# Fitting an antibody to a bacterial acylphosphatase

Acylphosphatase is a small enzyme that hydrolyzes acyl phosphates, and our target is a version from the Bacillales. The site is mostly beta sheet, with neighboring loops and part of a helix.

Target sequence: MIHQHLVVHGKVQGVGFRAYTARQAANLNIRGWVRNHPEGTVEINAAGSAEAMEAFVRAVKKGPPGSRVDLVEITSLDVPLTDQTFTIRR

The binder is an antibody Fv, a pair of heavy and light variable domains.

Starting design: VH: EVKLVESGGGLVKPGGSLKLSCAASGFKVRFTEMSWVRQTPEKRLEWVVSIDPLGQTNYLDSVKGRFTVSRDNARNILYLQMTSLRSEDTAMYFCARLGVIISPNKSESGVWGAGTSVTVSS VL: DVLMTQTPLSLPVSLGDQASISCRSSQTLLNSLGKNSLDWFLQKPGQSPKLLIYKASNRASGVPDRFSGSGSGTDFTLKISRVEAEDLGVYYCFQDLKKPWTFGGGTKLEIK

Backbone model:
Amino acid sequence: MIHQHLVVHGKVQGVGFRAYTARQAANLNIRGWVRNHPEGTVEINAAGSAEAMEAFVRAVKKGPPGSRVDLVEITSLDVPLTDQTFTIRR
Amino acid sequence: EVKLVESGGGLVKPGGSLKLSCAASGFKVRFTEMSWVRQTPEKRLEWVVSIDPLGQTNYLDSVKGRFTVSRDNARNILYLQMTSLRSEDTAMYFCARLGVIISPNKSESGVWGAGTSVTVSS
Amino acid sequence: DVLMTQTPLSLPVSLGDQASISCRSSQTLLNSLGKNSLDWFLQKPGQSPKLLIYKASNRASGVPDRFSGSGSGTDFTLKISRVEAEDLGVYYCFQDLKKPWTFGGGTKLEIK
């Protein structure tokens, strides 16, 4: 089980990024959440199998149509993620 | 132009206290793992403490209970409160962004400040 | 704790020489994604450490191609193909797989 925190920079708000992220998480059995920040970034807290997390991070780096992902900051976290589903937070 | 600037070091007697500050620019401390690393007079590097984006902290055993890391996310400042200082705490203290992957740009991982000197002496 | 052993402790060279620095860990540094959690830093005199190599073999931005990193698991090597004056200083390996995160003891690269 891999737990990672991601911060996505670029043209990533107002382009369906959170909905796209939630769909990718559902398809890959990723738990956690995604939210927007006032600075224009998208923050993701996610956990899943090593293979699922690799695919998830790859999908986040690509982003939905209409987005441009310039930079992703990724931190691996040691503490187990307690979320049972993947949710969009405001 | 990621930048870290430490301050608050000085000369202090054993048992004393100091609070170090690290002003960050070019990124937000709330979104990344931040660390304090010290360099002894013998030039040995020693990781001291980290705080992750979710606020979880990890401490070197020899400083646990004496040192406290914290951050002011609004001002983008990382702190290290040191108490019960000992002579073996004498070192240059660096603020650093370590253990973070930056994709696709790789050049801004592993960023250190210039350091602030702490001397614990009678 | 993960013990990091660097050799040699001091490496005197002439400019233009090849240099090789070894770092050995007491435990594997491969993470669950198959990447080596091993970085190399250079600390030039009077400066803070600067990242040279991350994940064992990847050069950081702006690092000349005369620097190369290799190895996996527990044994790692940093090579400098032709030493220049700007390369002098202390080299440290560093692991961020397991806390406490640990550094090697350093290798001082200096002129003969």

Nothing here is tested at the bench: all structures and effects on binding are computed. Antibody residues are labeled heavy or light and numbered sequentially along each chain; the others belong to the target. Each mutant is compared with the parent sequence, the best design up to that point.

## Heavy CDR3 and the target's strand

The first mutant changes heavy Ile101 to Leu and heavy Ile102 to Pro. The former hydrogen-bonds backbone to backbone with the target's Ile74, while the latter rests on Leu71 and Glu73. The predicted call: far worse. No reliable pose emerges. Proline may disrupt the strand pairing, though either change could be responsible.

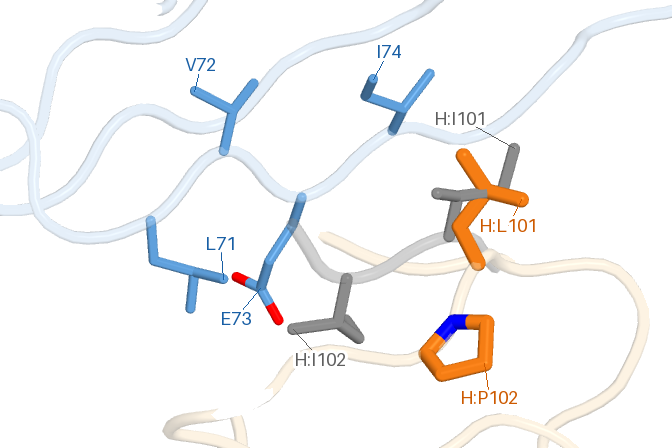
Heavy Ile101 to Leu and Ile102 to Pro beside target residues 71–74, with old side chains gray, new ones orange and the target blue. Only one of the repeated predictions is pictured each time, with dashes for its possible hydrogen bonds; the text counts only contacts that most of the models share.

Next comes heavy Ile102 to Ser alone, again replacing the side chain over Leu71 and Glu73. In silico, affinity falls steeply relative to the parent sequence. Heavy Ser102 takes over heavy Ser103's hydrogen bonds to Lys61 and Val72, while heavy Ile101 moves onto Leu71 and Glu73 and loses its bond to Ile74. The loop seems to slip by one residue, suggesting that isoleucine at 102 holds it in register.

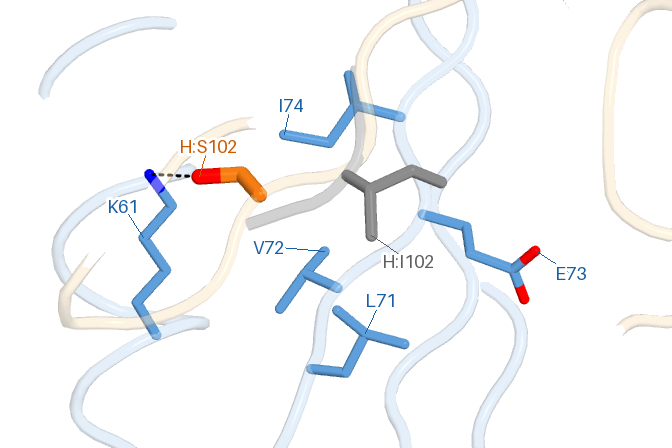
Heavy Ile102 to Ser, with the target's Lys61 and residues 71–74.

## Heavy CDR2 on the sheet

Heavy Pro53 sits against the target's His5 and Thr75. Under Pro53 to Thr, the interface is expected to become much weaker. The antibody finds no convincing placement, perhaps because the loop depends on proline's constrained backbone.

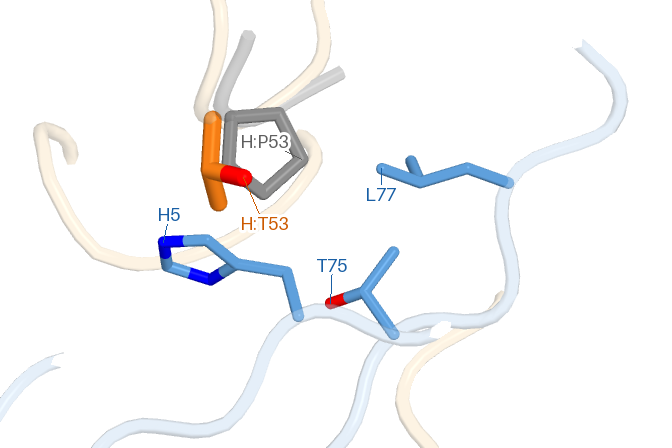
Heavy Pro53 to Thr near the target's His5, Thr75 and Leu77.

Heavy Pro53 to Ile puts a larger, nonpolar group at the same His5 and Thr75 contact. This mutant is predicted to bind far worse. Its pose is also uncertain, so hydrophobicity apparently cannot stand in for the ring's shape.

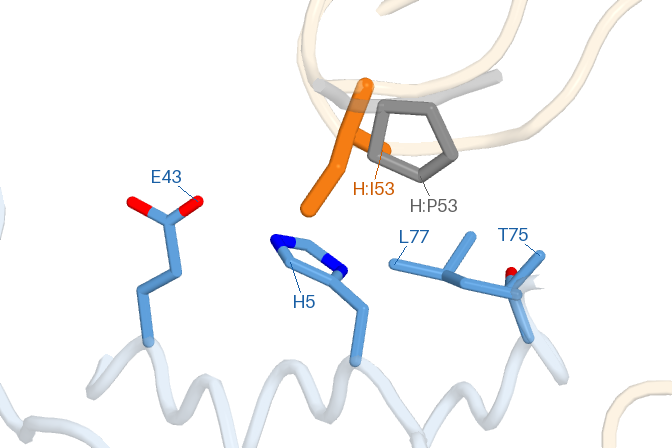
Heavy Pro53 to Ile, laid onto the parent's pose, with the target's His5, Glu43, Thr75 and Leu77.

## The light chain's contacts

Light Leu33 lies against Ala50 and Glu54 on the target's helix, and light Lys99 forms a salt bridge with Asp78. Where light Leu33 to His and Lys99 to Asn are made together, modeled affinity drops sharply. There is no trustworthy pose to inspect. Losing a nonpolar contact or a charge pair could each hurt, and this mutant cannot separate them.

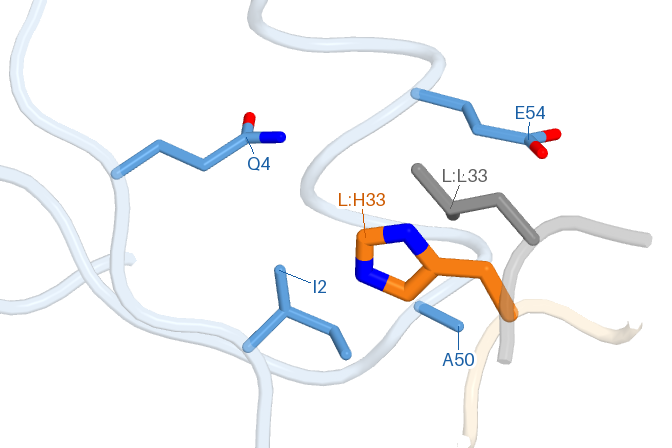
Light Leu33 to His among the target's Ile2, Gln4, Ala50 and Glu54.

Light Ser32 to Thr adds a methyl group to a residue that only grazes Ile2 and Ala50. The computed call: about the same. Threonine now packs against Ile2, but that small contact seems to add little, and the serine stays.

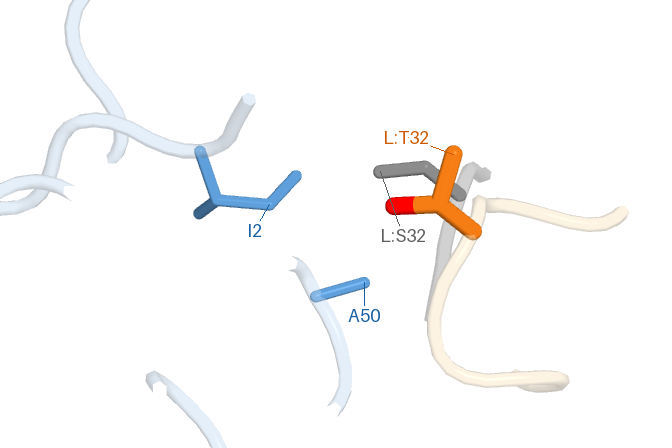
Light Ser32 to Thr beside the target's Ile2 and Ala50.

## Heavy CDR1 and the loop around Glu39

Heavy Lys28 just brushes the target's Glu39. With Lys28 to His, in silico affinity is on par with the parent sequence. Histidine makes the same glancing contact. The salt bridge from heavy Arg97 to Glu73 disappears too, hinting that it is dispensable. The change is not kept.

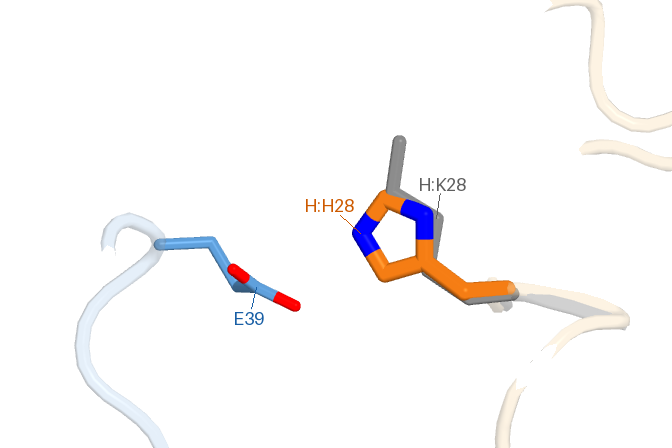
Heavy Lys28 to His near the target's Glu39.

Heavy Arg30 forms a salt bridge with Glu43 but also sits near the target's positively charged Arg35. Under Arg30 to Tyr, the modeled interface becomes stronger. Tyrosine leans on His37 and hydrogen-bonds to Glu39. Heavy Phe31 trades His37 for His9 and Glu73, and heavy Thr32 also reaches Glu73. A neutral ring probably suits this patch of mixed charges by making contacts without the repulsion. This mutant becomes the parent sequence.

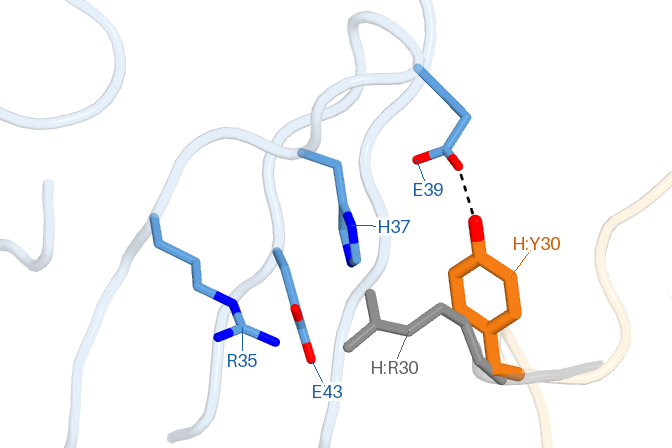
Heavy Arg30 to Tyr with the target's Arg35, His37, Glu39 and Glu43.

## Along the heavy CDR3 loop

Heavy Ser103 to Gly alters a residue that hydrogen-bonds to Lys61 and pairs with Val72's backbone. The mutant is expected to bind much more weakly. Glycine only skims Leu71 and Val72, while heavy Ile101 loses its bond to Ile74 and heavy Pro104 leaves Leu71. Losing the hydroxyl and gaining flexibility likely loosens the whole segment.

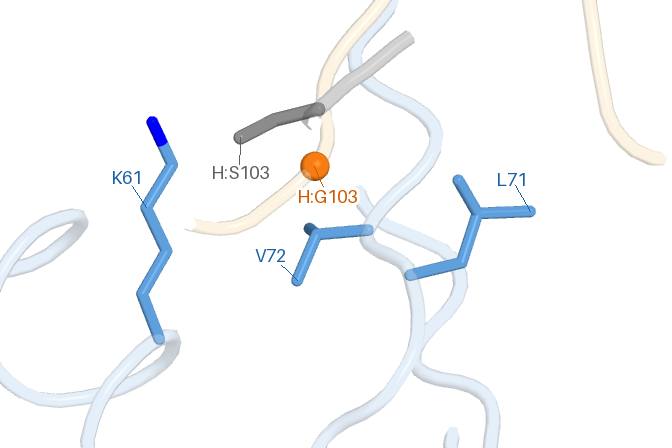
Heavy Ser103 to Gly with the target's Lys61, Leu71 and Val72.

Heavy Asn105 has no lasting contact with the target. Where Asn105 to Gly is made, predicted affinity slips. Glycine makes no steady contact either, but heavy Val100 loses its packing against Ile74. The effect is probably indirect, through the loop's shape.

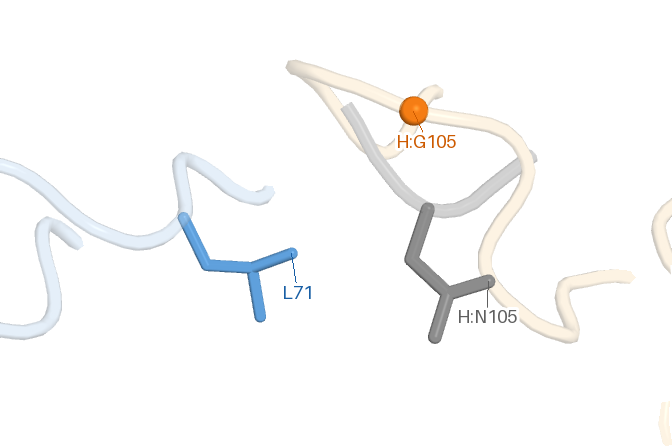
Heavy Asn105 to Gly, with the target's Leu71.

Heavy Gly99 to Ala adds a methyl where the loop passes lightly over Ile74 and Thr75. The predicted call: far worse. No dependable pose remains to explain it, though the loop may need backbone angles that favor glycine.

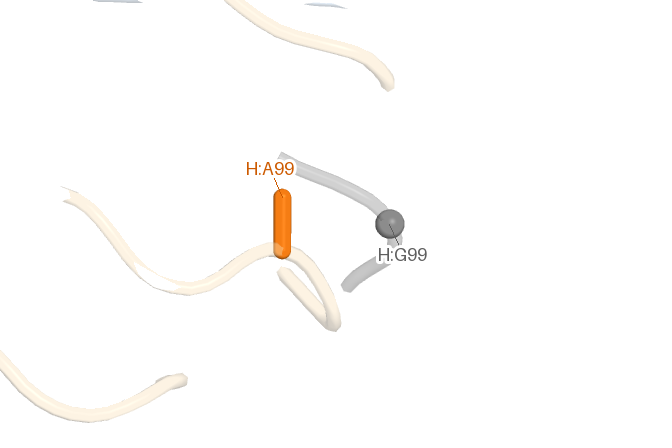
Heavy Gly99 to Ala, with no target residue close enough to be drawn.

## Heavy CDR1 and CDR2 across the sheet

Heavy Leu54 nestles against the target's His5 and Leu77. In silico, Leu54 to Tyr lowers affinity greatly. The complex has no well-defined pose; a rigid aromatic ring may fit poorly where the smaller leucine sits.

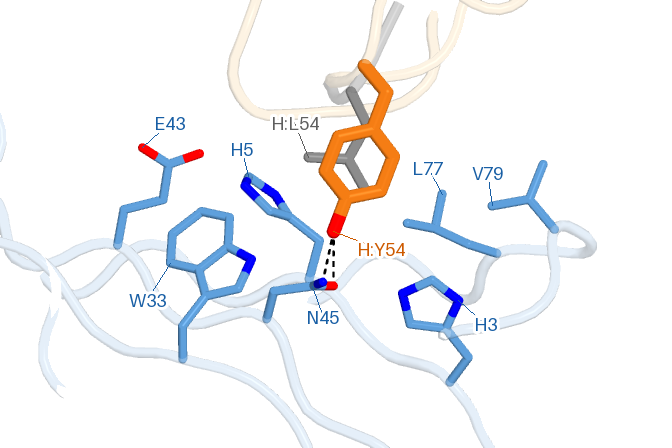
Heavy Leu54 to Tyr near target residues including His5, Trp33 and Leu77.

Heavy Phe31 rests on Val7, His9 and Glu73. Under Phe31 to His, the interface is predicted to strengthen. Histidine keeps the Val7 contact and hydrogen-bonds to Glu39 and Glu73, while heavy Ile101 gains packing on Ile74. Imidazole likely suits this spot because it retains a flat ring while offering polar partners to the acids. The change joins the parent sequence.

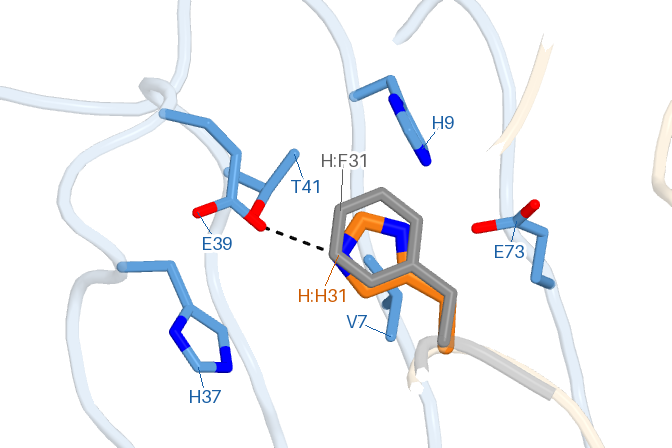
Heavy Phe31 to His near target residues including Val7, His9, Glu39 and Glu73.

Heavy Gln56 to Met replaces a side chain that touches Val79. The mutant is expected to bind about as well as the parent sequence. Methionine makes no persistent contact, suggesting that Val79 contributes little, and the change is dropped.

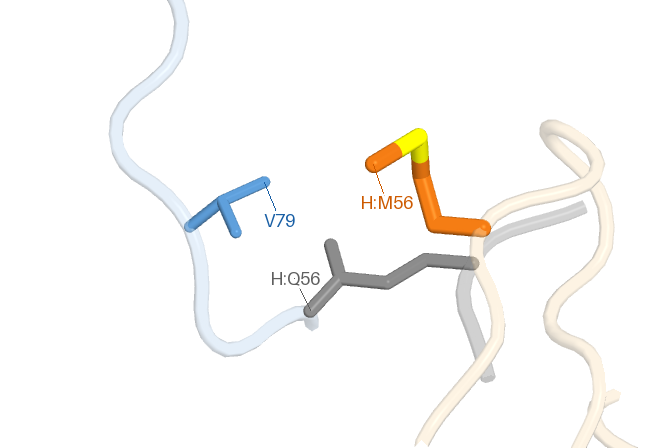
Heavy Gln56 to Met beside the target's Val79.

Heavy Leu54 contacts His5 and Leu77, and heavy Ile101 both packs against and hydrogen-bonds to Ile74. Where Leu54 to Phe and Ile101 to Phe are combined, computed affinity plunges. The pose is unresolved. Crowding at 54 would agree with the tyrosine result, but the change at 101 could also be responsible.

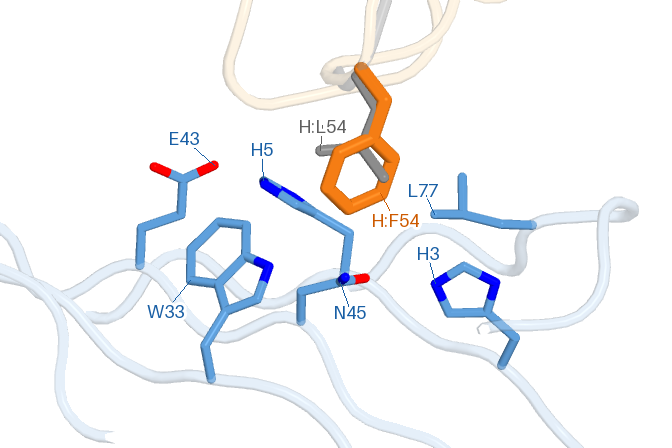
Heavy Leu54 to Phe, laid onto the parent's pose, near target residues including His5, Trp33 and Leu77.

## Heavy CDR2 and light CDR1

This mutant pairs heavy Gln56 to Gly, at the Val79 contact, with light Leu33 to Phe, over Ala50 and Glu54. The predicted call: better. Glycine has no steady contact, while phenylalanine keeps both helix partners and reaches Ile2. Light Ser32 also packs against Ile2, heavy Leu54 meets Trp33, and heavy Glu33 gains a backbone hydrogen bond to Thr75. The ring may cover more nonpolar surface, or glycine may let CDR2 settle; neither is tested alone. Both enter the parent sequence.

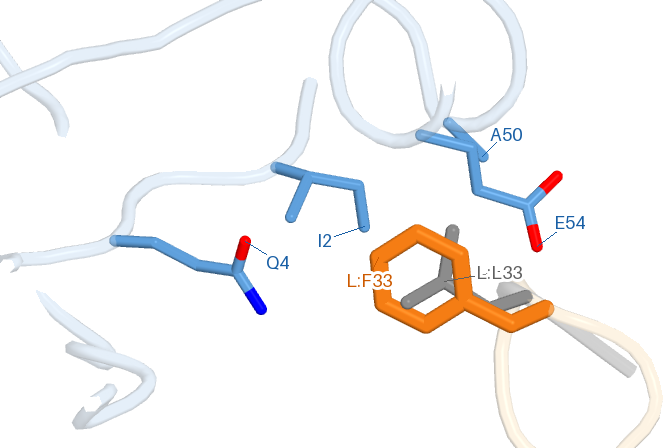
Light Leu33 to Phe with the target's Ile2, Gln4, Ala50 and Glu54.

Heavy Pro53 to Thr is now tried in this updated background, where proline still touches His5 and Thr75. In silico, affinity falls far below the parent's. Again no credible pose appears, so the intervening changes do not seem to relax this position's requirements.

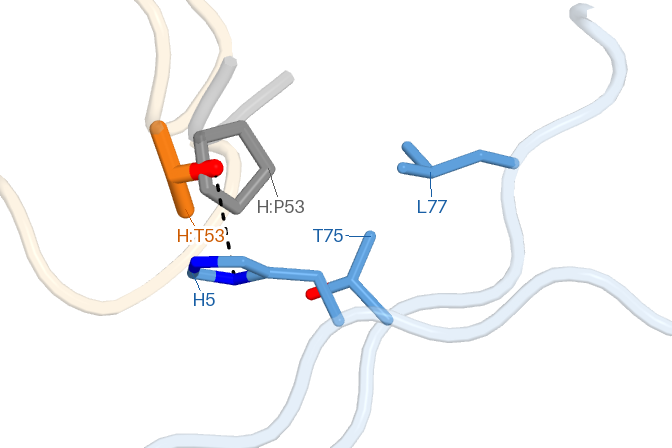
Heavy Pro53 to Thr in the updated parent, with the target's His5, Thr75 and Leu77.

Heavy Pro53 to Gly removes the side chain facing His5 and Thr75 altogether. Under this change, the modeled interface becomes much weaker. Glycine has no stable contact, heavy His31 and Ile102 lose Glu73, and heavy Ile101 stops packing on Ile74. With smaller, larger and polar replacements all faring poorly, proline probably supplies both a close fit and a preformed loop.

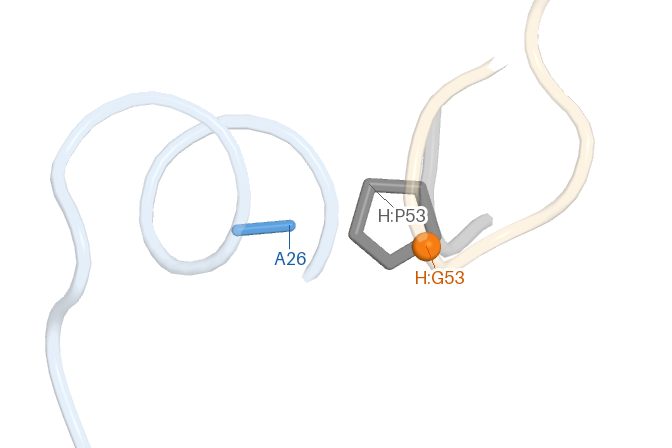
Heavy Pro53 to Gly, with the old binder laid onto the new pose and the target's Ala26 drawn.

## What this surface asks of a binder

The best design carries heavy Arg30 to Tyr, Phe31 to His and Gln56 to Gly, plus light Leu33 to Phe. It is predicted to bind far better than the starting design, with a confidently modeled interface.

Final design: VH: EVKLVESGGGLVKPGGSLKLSCAASGFKVYHTEMSWVRQTPEKRLEWVVSIDPLGGTNYLDSVKGRFTVSRDNARNILYLQMTSLRSEDTAMYFCARLGVIISPNKSESGVWGAGTSVTVSS VL: DVLMTQTPLSLPVSLGDQASISCRSSQTLLNSFGKNSLDWFLQKPGQSPKLLIYKASNRASGVPDRFSGSGSGTDFTLKISRVEAEDLGVYYCFQDLKKPWTFGGGTKLEIK

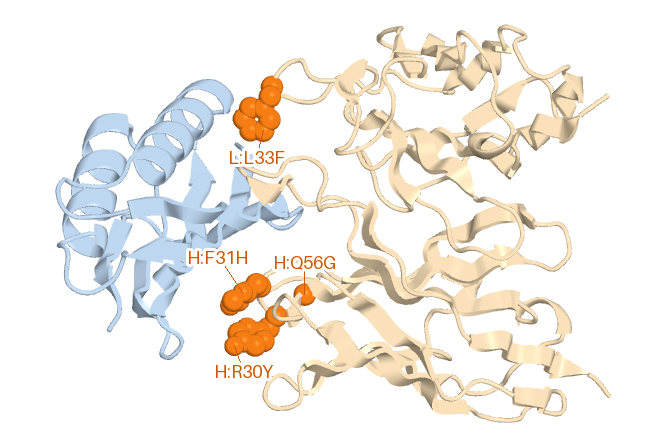
The final complex, with the target pale blue, the antibody pale orange and side chains that differ from the start as orange spheres.

The predictions favor a heavy CDR3 that pairs with the backbone of the target's Val72 and Ile74. That means keeping heavy Ile101 and Ile102 as nonpolar cover along the strand, Ser103 to reach Lys61, and Pro104 against Leu71. Heavy Gly99 and Asn105 appear to support this arrangement despite little direct contact.

Near Glu39 and Glu73, they favor rings that can hydrogen-bond: tyrosine at heavy 30 and histidine at heavy 31. Over His5, Thr75 and Leu77, they favor heavy Pro53 and Leu54. Light Phe33 spans Ile2 and the helix, although its predicted benefit is seen only together with heavy Gly56. Heavy 28 and 56 and light 32 each tolerate a substitution with little computed effect.

The predictions argue against replacing heavy Pro53, placing aromatic bulk at heavy 54, adding glycine at heavy 103 or 105, or putting a positive charge beside the target's Arg35. Here, preserving loop shape and backbone pairing appears to matter more than keeping every salt bridge.